# Side chains at the interface of a nanobody and a fungal ABM domain

A phenylalanine, set in a β-strand just beyond a loop rich in charged side chains, was the most distinctive residue in the region considered here. It belonged to the target, an ABM domain-containing protein from the Agaricales. The binder was a nanobody of 112 residues, with the usual three variable loops, CDR1, CDR2 and CDR3. All structures and changes in binding came from computational prediction, and none was measured in the lab.

Target sequence: MGGFEDVPAQTKSGRVITVATLKINPGKEAYFEELITTTKNHALSDKEPGTFTYRTTRVLDKNGKPTGEYIIFEEYAGKAGFQEHAAQPPLQAIMAEKDVIASINLEFADEF

Starting binder: EVQLVESGGGLVQAGGSLRLSCVASGIPFENRLLAWYRQPPGNERDWVATIKGDYTLYADSVKGRFTVSRDNAKNTLYLQMNSLEPEDTATYYCWDNKGNIWGQGTLVTVSS

Modelled complex:
């Protein structure tokens, strides 16, 4: 699984910003939205003190219709916060699904 | 309007202790995600510790030496710093995630 090991050890902002772009297999969107909503609620709960922001979004086409792609905007307390989130059961459950996610791209960013 | 005011910084010998305080006005601290950051002279801002509800997370460099805590009745966030090292020299800031509000900072200088 590429990307997770690329998390930066340090940033100028003191936060690690993650942009995850996901393509979901056709017909699996509603199930994915269920799973990622559970992940979001856990990430924003007190149980993840290293997660600052977790926003789930649907990508839209030119007519404002969902494409089946998703962007997740995330902010963490450095590398440690990212690693804490990555270890949580709701995210692990999503990553164990075989036929839901077609692809994932992770980009790390620093806020200025 | 939320305002955060840090205090308790000063000059201390290596091996010593200090307790920093951050007093909030405008909001109660209960159930908020609050963090301590520090900026060493000439360096970028580093995350130190986060508290969210009853859960805490610490940077590896301070684990076992620093303790973050909160007194909700006083709207005060604390950072107890023990076994201080010259590398802990920095301006320490408290931060409120929800409002994205920073305090003015309090300078800690650890002499060898």
């Amino acid at each position: 699984m590429g990307g997770f090991e690329d998390v930066p050890a340090q940033t100028k902002s003191g936060r690690v910003i993650t942009v995850a772009t996901l393509k979901i297999n056709p017909g699996k969107e509603a199930y994915f939205e269920e799973l990622i909503t559970t992940t979001k609620n856990h990430a924003l709960s007190d149980k993840e003190p290293g997660t600052f922001t977790y926003r789930t979004t649907r990508v839209l086409d030119k007519n404002g219709k969902p494409t089946g792609e998703y962007i997740i905007f995330e902010e963490y307390a450095g590398k440690a916060g990212f690693q804490e989130h990555a270890a949580q059961p709701p995210l692990q459950a999503i990553m164990a699904e075989k036929d839901v996610i077609a692809s994932i791209n992770l980009e790390f960013a620093d806020e200025f | 309007e939320v305002q955060l005011v840090e205090s308790g910084g000063g000059l201390v010998q290596a091996g010593g202790s200090l307790r920093l305080s951050c007093v909030a006005s405008g909001i109660p601290f209960e159930n908020r995600l609050l963090a301590w950051y520090r900026q060493p002279p000439g360096n970028e801002r580093d995350w130190v510790a986060t508290i969210k509800g009853d859960y805490t997370l610490y940077a590896d460099s301070v684990k076992g030496r620093f303790t973050v805590s909160r007194d909700n009745a006083k709207n005060t966030l604390y950072l107890q710093m023990n076994s201080l090292e010259p590398e802990d020299t920095a301006t320490y800031y408290c931060w409120d995630n929800k409002g994205n509000i920073w305090g003015q900072g309090t300078l800690v200088t650890v002499s060898s």

Residues were numbered sequentially along each chain, without an antibody numbering scheme. Each step mutated the incumbent, meaning the best binder so far, and was compared with it. The starting binder had no reliably predicted position on the target, so there were no initial contacts to build on.

## CDR2 and CDR3

Step 1 made Y55P in CDR2, and the computed result was weaker binding to the target. Proline removed an aromatic ring and restricted the backbone of the loop. Neither version of the binder had a dependable placement, so the loss could not be traced to a contact.

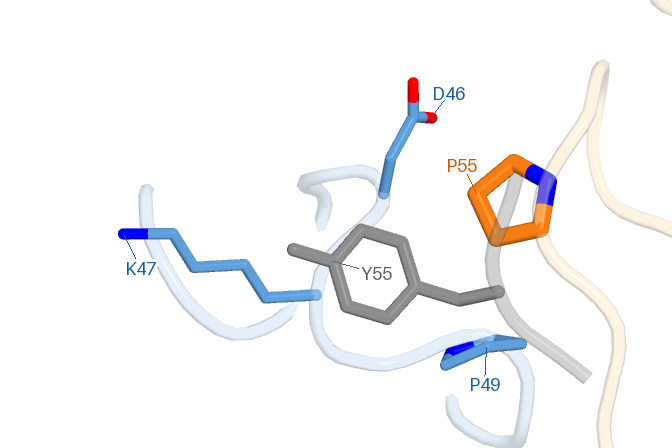
Y55P beside target D46, K47 and P49, with the old side chain in gray, the new one in orange and the target's residues in blue. Here and below, any dashes link polar atoms that lie close in one sampled model; some don't hold up in repeat predictions, and the text doesn't count them.

Step 2, N97L in CDR3, weakened the predicted affinity. Leucine was similar in size to asparagine but had no amide with which to form hydrogen bonds. Whether that mattered was unclear, because the binder's position remained uncertain.

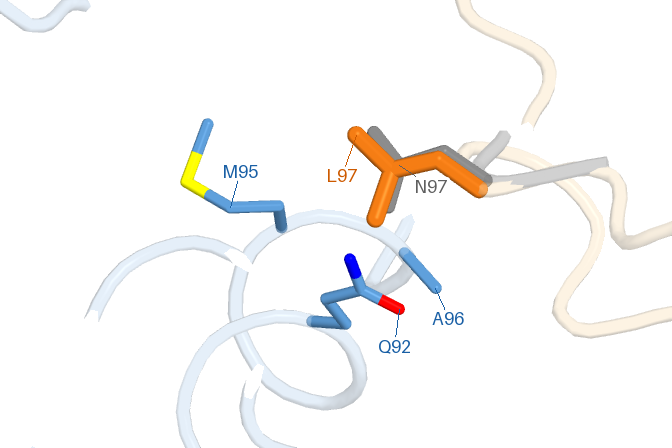
N97L with target Q92, M95 and A96, the old binder laid onto the new pose.

Once L57F was made in step 3, the modelled interaction was undermined. This CDR2 position stayed hydrophobic but took on a larger, flatter side chain. No trustworthy complex emerged to show what the ring met.

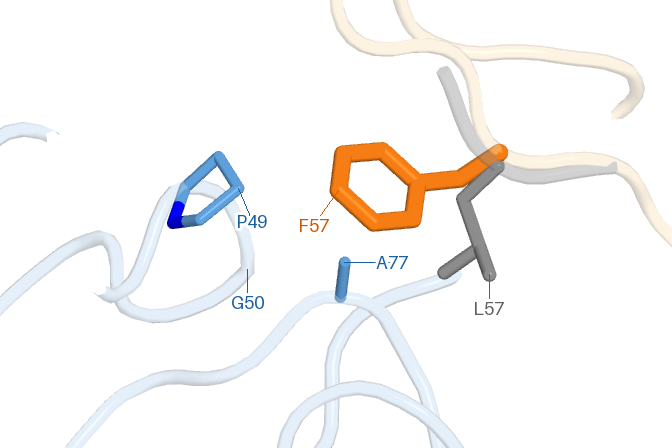
L57F with target P49, G50 and A77, the old binder laid onto the new pose.

Predicted affinity after step 4, K52Q/W95G, was reduced. CDR2 lost a positive charge while CDR3 lost an entire indole ring. With simultaneous mutations and no settled placement, neither could be singled out as the cause.

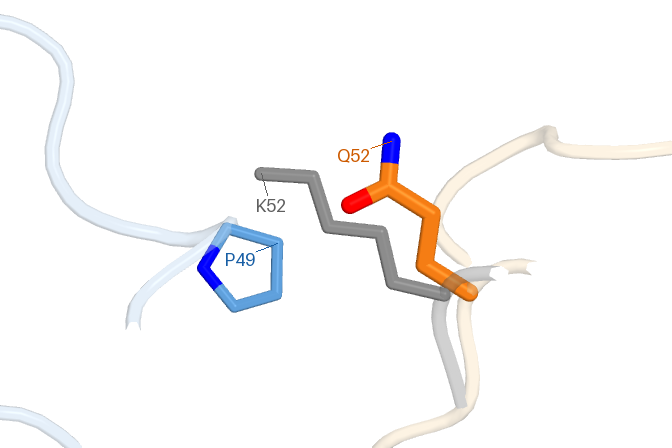
K52Q near target P49, the old binder laid onto the new pose.

## CDR1 and the neighbouring loops

Introduced in step 5, L33E was a setback for predicted binding. It replaced a hydrophobic CDR1 side chain with a carboxylate, a group that is costly to bury without a partner. The model was too uncertain to show whether such burial occurred.

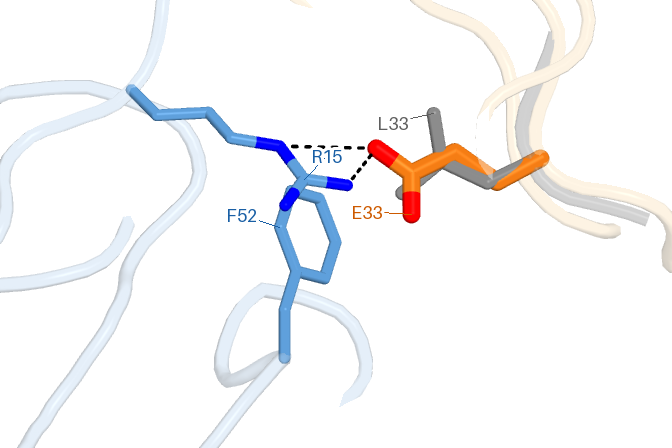
L33E with target R15 and F52, the old binder laid onto the new pose.

In step 6, L33V/L57T was predicted to render the binder less potent at binding the target. Both leucines gave way to shorter, β-branched residues, which offered less hydrophobic surface. The binder still lacked a defined docking site.

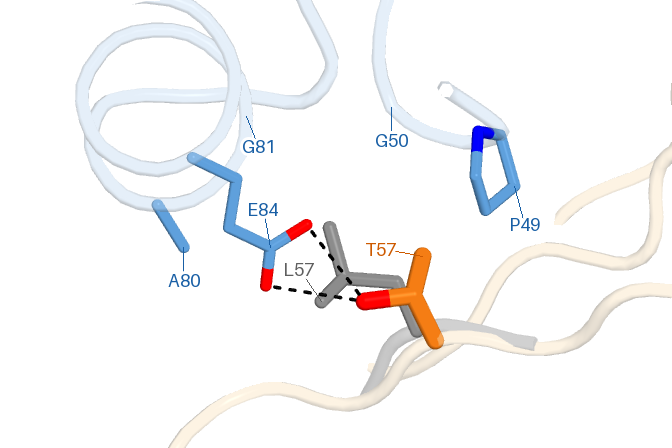
L57T among target P49, G50, A80, G81 and E84.

For step 7, K52W/Y55Q, the calculation gave weaker binding. The pair added an aromatic ring at one CDR2 position, removed one at another and dropped a positive charge. No reliable contacts were available to explain the decline.

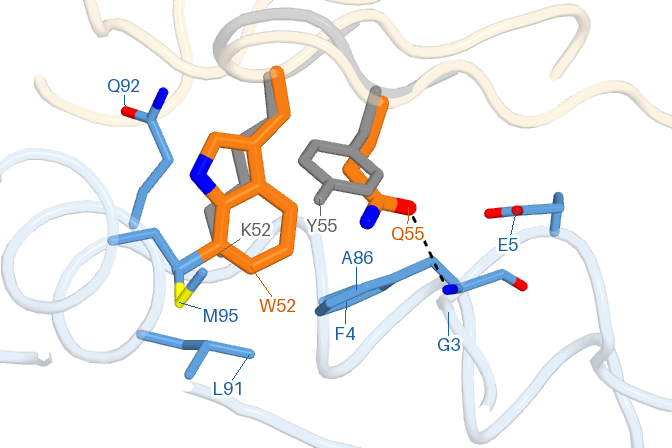
K52W/Y55Q with target residues including F4, E5, L91 and Q92, the old binder laid onto the new pose.

Step 8, G53V/N97S, lowered the expected affinity. Valine limited the backbone freedom that glycine had allowed in CDR2, and serine shortened a polar side chain in CDR3. Either could have contributed, and the orientation of the binder stayed unresolved.

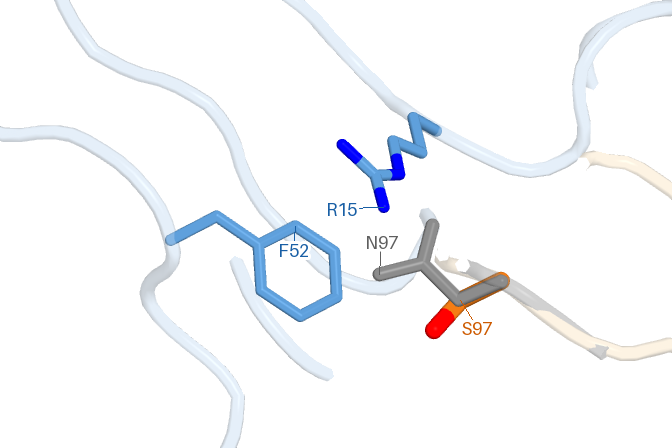
N97S with target R15 and F52, the old binder laid onto the new pose.

With Y55R/N100D in place in step 9, the predicted interaction suffered. CDR2 gained a positive charge and CDR3 a negative one. Charges generally help when they meet suitable partners, and no credible arrangement of the chains showed that these did.

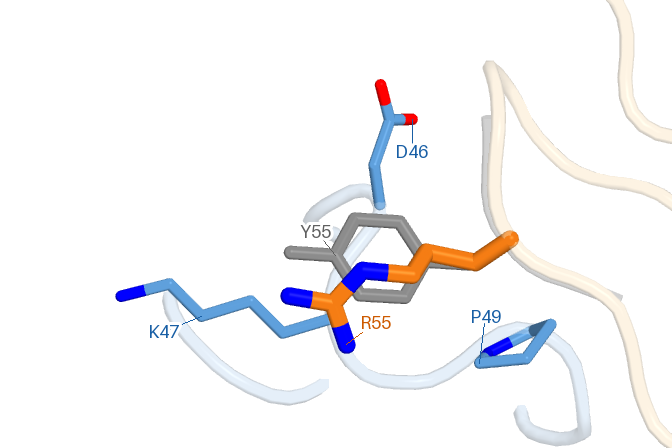
Y55R beside target D46, K47 and P49.

Computed affinity after step 10, T50I, fell. Isoleucine kept the β-branching of threonine at this CDR2 position, but exchanged its hydroxyl for more hydrocarbon. The complex was again too poorly defined to supply a reason.

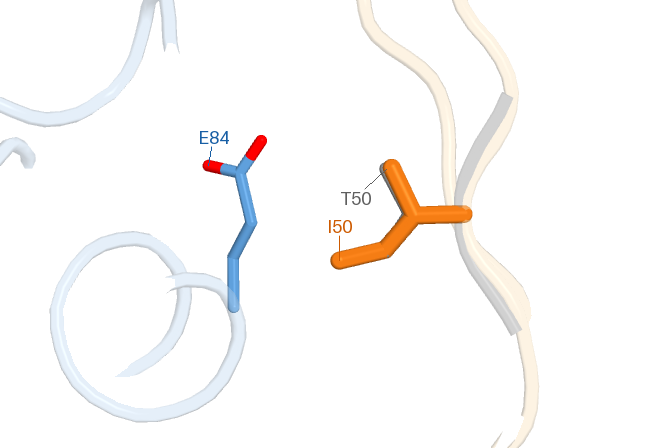
T50I near target E84, the old binder laid onto the new pose.

In step 11, L33W was a change for the worse in modelled binding. Tryptophan offered a broad surface for packing but also needed far more room than leucine. The extra surface did not give the binder a definite place on the target.

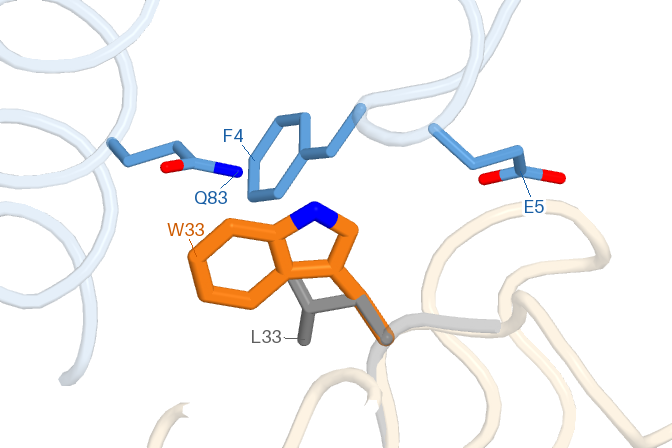
L33W with target F4, E5 and Q83, the old binder laid onto the new pose.

G53D, in step 12, left the binder less potent in the prediction. It put a negative charge directly beside the binder's own D54 and removed a flexible glycine. Without a dependable complex, the effects of charge and loop shape could not be separated.

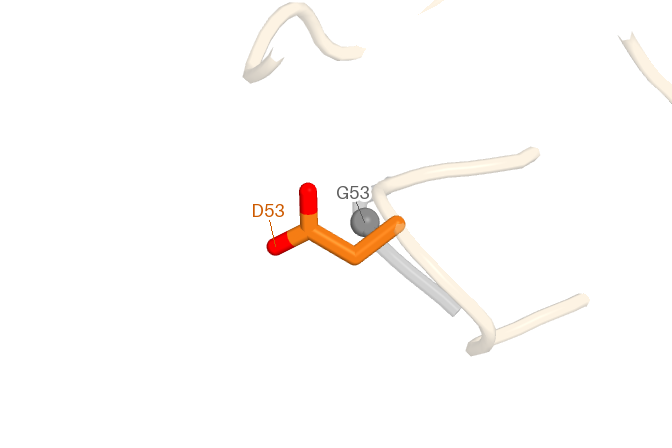
G53D, the old binder laid onto the new pose, with no target residue close enough to be drawn.

The computed outcome of step 13, L33M/K52P, was weaker binding. Methionine was a mild replacement for leucine, whereas proline removed a charge and constrained CDR2. The placement remained doubtful, and the starting sequence was still the incumbent.

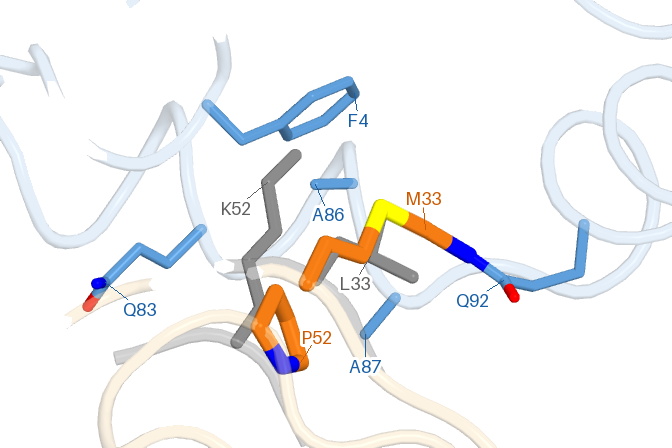
L33M/K52P with target F4, Q83, A86, A87 and Q92, the old binder laid onto the new pose.

Step 14, E30A/G99L, improved the predicted affinity, and this variant became the incumbent. The model now placed the binder well enough for its contacts to be read. Yet neither A30 in CDR1 nor L99 in CDR3 touched the target consistently, so direct contacts did not explain the gain.

Removing a negative charge may have eased the approach to a partly acidic surface, or replacing glycine may have narrowed the shapes available to CDR3. Both ideas were inferences, and neither mutation was tested alone. The two were carried forward together.

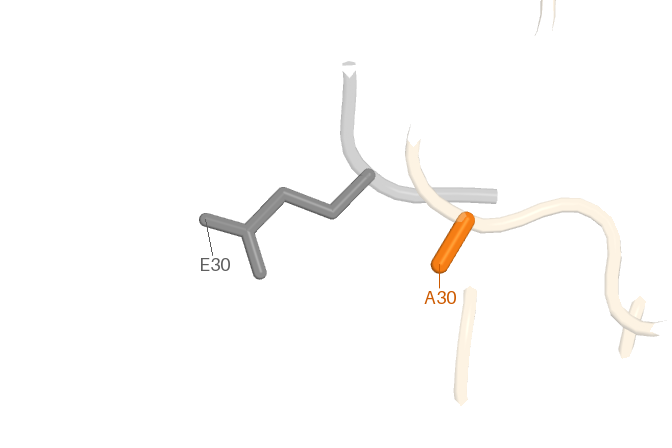
E30A, with no target residue close enough to be drawn.

## The surface around target F52

Once L33M/L57F was made in step 15, the predicted interaction was severely undermined. In the incumbent, binder L33 had rested against target F52, the strand phenylalanine. Binder L57 had lain against target P49 in the adjoining loop and E84 in a helix. The variant lost its defined placement altogether and was set aside.

Both mutations kept hydrophobic character, which suggested that shape mattered as well. L57F had also lowered predicted binding on its own in step 3, so a ring may have fitted poorly between loop and helix. That earlier test used a different background, however, and did not clear methionine of a share in this loss.

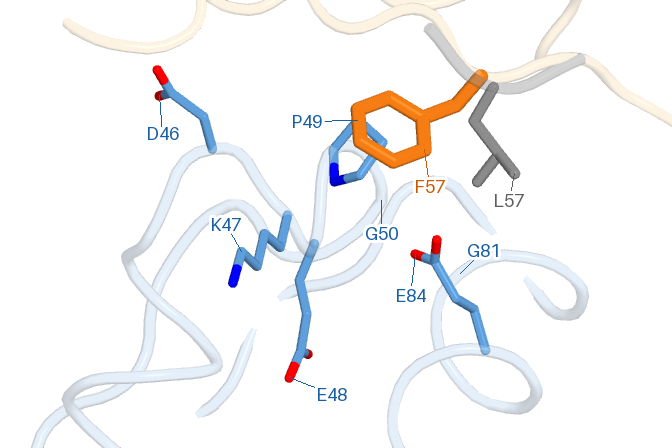
L57F with target residues including P49, G50, G81 and E84, the variant laid onto the earlier design's pose.

Predicted affinity after step 16, W95E, was sharply reduced. Binder W95 in CDR3 had packed against both R15 and F52 of the target. With glutamate there, the model could no longer position the binder with confidence, and the incumbent stayed.

An indole suits such a pair of neighbours, since its broad face can lie against an aromatic ring or along an arginine side chain. Glutamate might in principle have paired with R15, but it could not supply that surface. The likely lesson was that this position needed packing more than an opposite charge. The earlier decline with K52Q/W95G agreed with this reading, although it did not isolate the tryptophan.

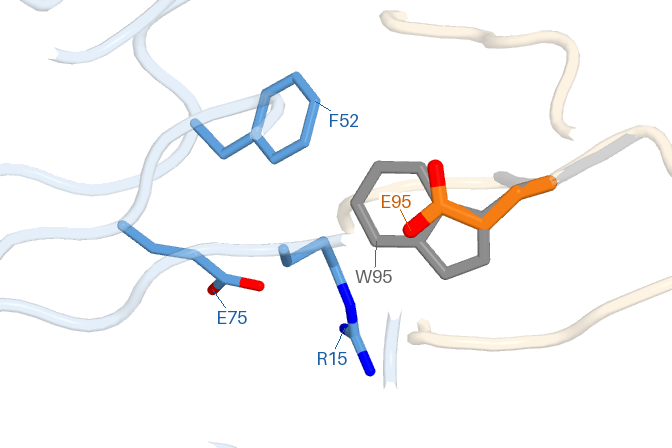
W95E with target R15, F52 and E75, the variant laid onto the earlier design's pose.

Introduced in step 17, L33Q was an improvement for predicted binding and was carried forward. Leucine had only packed against target F52. Glutamine kept that contact and added hydrogen bonds to the backbone of target P49 and T51, where the loop led into the strand.

Its methylene groups could plausibly do the packing while its amide served the polar backbone. This reading also fitted the other residues tried there. Valine, methionine and tryptophan had no amide, and glutamate, though nearly the same shape, could not normally donate a hydrogen bond. Those comparisons were only suggestive, since most were made on the poorly placed starting binder and several included a second mutation.

The change also reached CDR2. Binder K52 gave up hydrogen bonds to the backbone of target A43, E48 and T51, and gained one to that of L44. The predicted improvement therefore belonged to a rearranged network, with losses as well as gains.

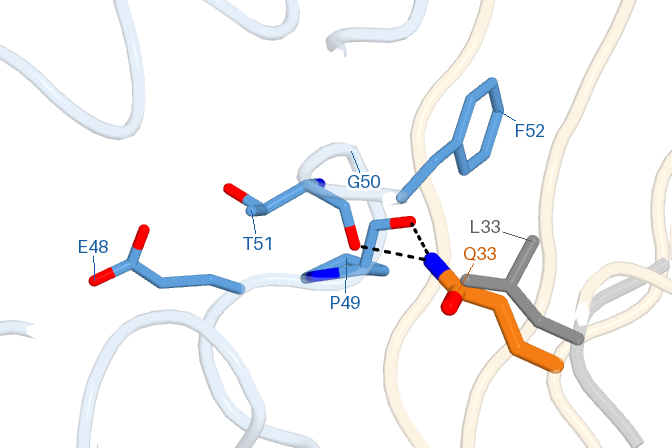
L33Q with target E48, P49, G50, T51 and F52.

## The charged edges of the site

In step 18, N100R was predicted to make the binder more potent, and the variant became the incumbent. The asparagine in CDR3 had only grazed target R15. The longer arginine formed salt bridges with target E75, in a strand, and E111, near the end of the chain.

It also brought a positive charge close to target R15, which would ordinarily be unfavourable. Attraction to the glutamates apparently outweighed that repulsion, a reminder to judge a charge by its whole neighbourhood. The decline with aspartate at this position in step 9 was compatible with that view, though Y55R had accompanied it.

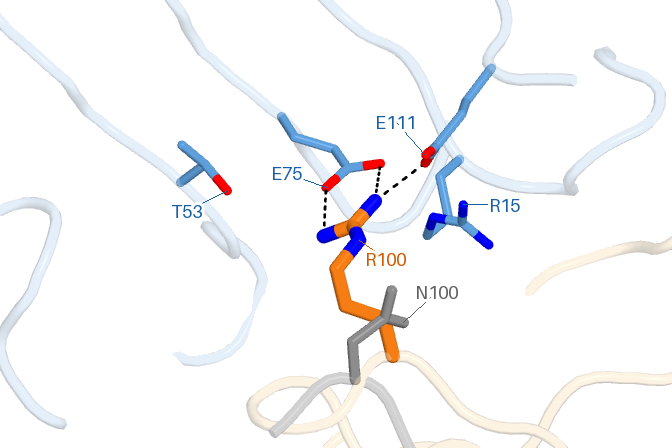
N100R with target R15, T53, E75 and E111.

For step 19, K52R/G53R, the computed result was weaker binding, and the incumbent was kept. Binder K52 had hydrogen-bonded to the backbone of target L44 and S45 and packed against target S45, D46 and P49. Binder G53 had made only a glancing contact with target D46.

In the variant, both arginines packed against target D46 and formed salt bridges with it. R52 retained the bond to L44 and the contact with P49, but lost both its hydrogen bond and its packing with S45. The compact ammonium group of lysine may have suited this stretch of backbone better, or the loop may have needed its glycine. The mutations were not separated, but new salt bridges evidently did not guarantee a better prediction.

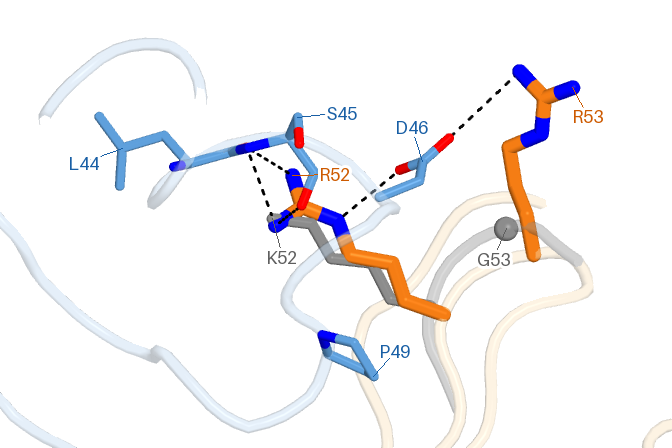
K52R/G53R with target L44, S45, D46 and P49.

## The whole interface

The best design overall was the incumbent from step 18, carrying E30A/L33Q/G99L/N100R. It was predicted to bind far better than the starting nanobody, and its interface was modelled with confidence.

Final binder: EVQLVESGGGLVQAGGSLRLSCVASGIPFANRQLAWYRQPPGNERDWVATIKGDYTLYADSVKGRFTVSRDNAKNTLYLQMNSLEPEDTATYYCWDNKLRIWGQGTLVTVSS

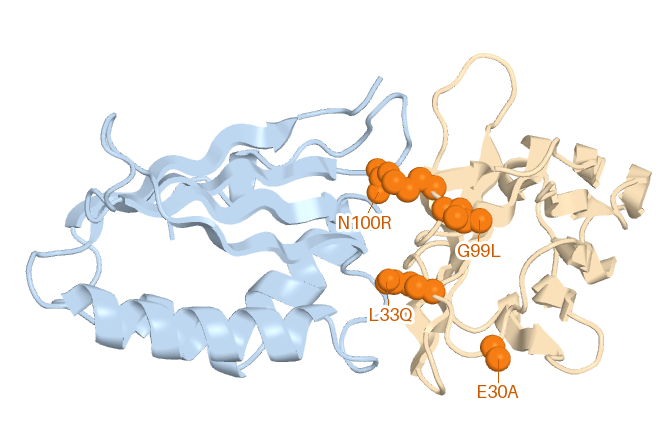
The whole final complex, with the target in pale blue, the binder in pale orange and the side chains that differ from the start as orange spheres.

The predictions favoured a binder that gathered several side chains around target F52. Binder W95 supplied a large aromatic surface against F52 and R15. Q33 combined packing on F52 with hydrogen bonds to the nearby target backbone, and N97 both packed on F52 and bonded to its backbone. At the acidic edge formed by target E75 and E111, the preference was for a long, positive side chain at binder position 100.

Along the target's L44 to P49 stretch, the favoured design kept lysine at binder position 52 for backbone hydrogen bonds, with glycine beside it. Binder T50 packed on target P49, Y55 on target D46, K47 and P49, and L57 on target E84. The framework contributed too, although it was never varied: binder Y37 met target G14 and R15, E44 met target K12, W47 met target A77 and A80, and binder D46 hydrogen-bonded to target Q10. Binder A30 and L99 were favoured as a pair, despite having no steady contact.

The predictions argued against an acid in place of binder W95, a ring in place of L57, and paired arginines at positions 52 and 53. Overall they favoured aromatic packing at target F52, hydrogen-bond donors for the backbone leading up to it, and a positive charge within reach of target E75 and E111.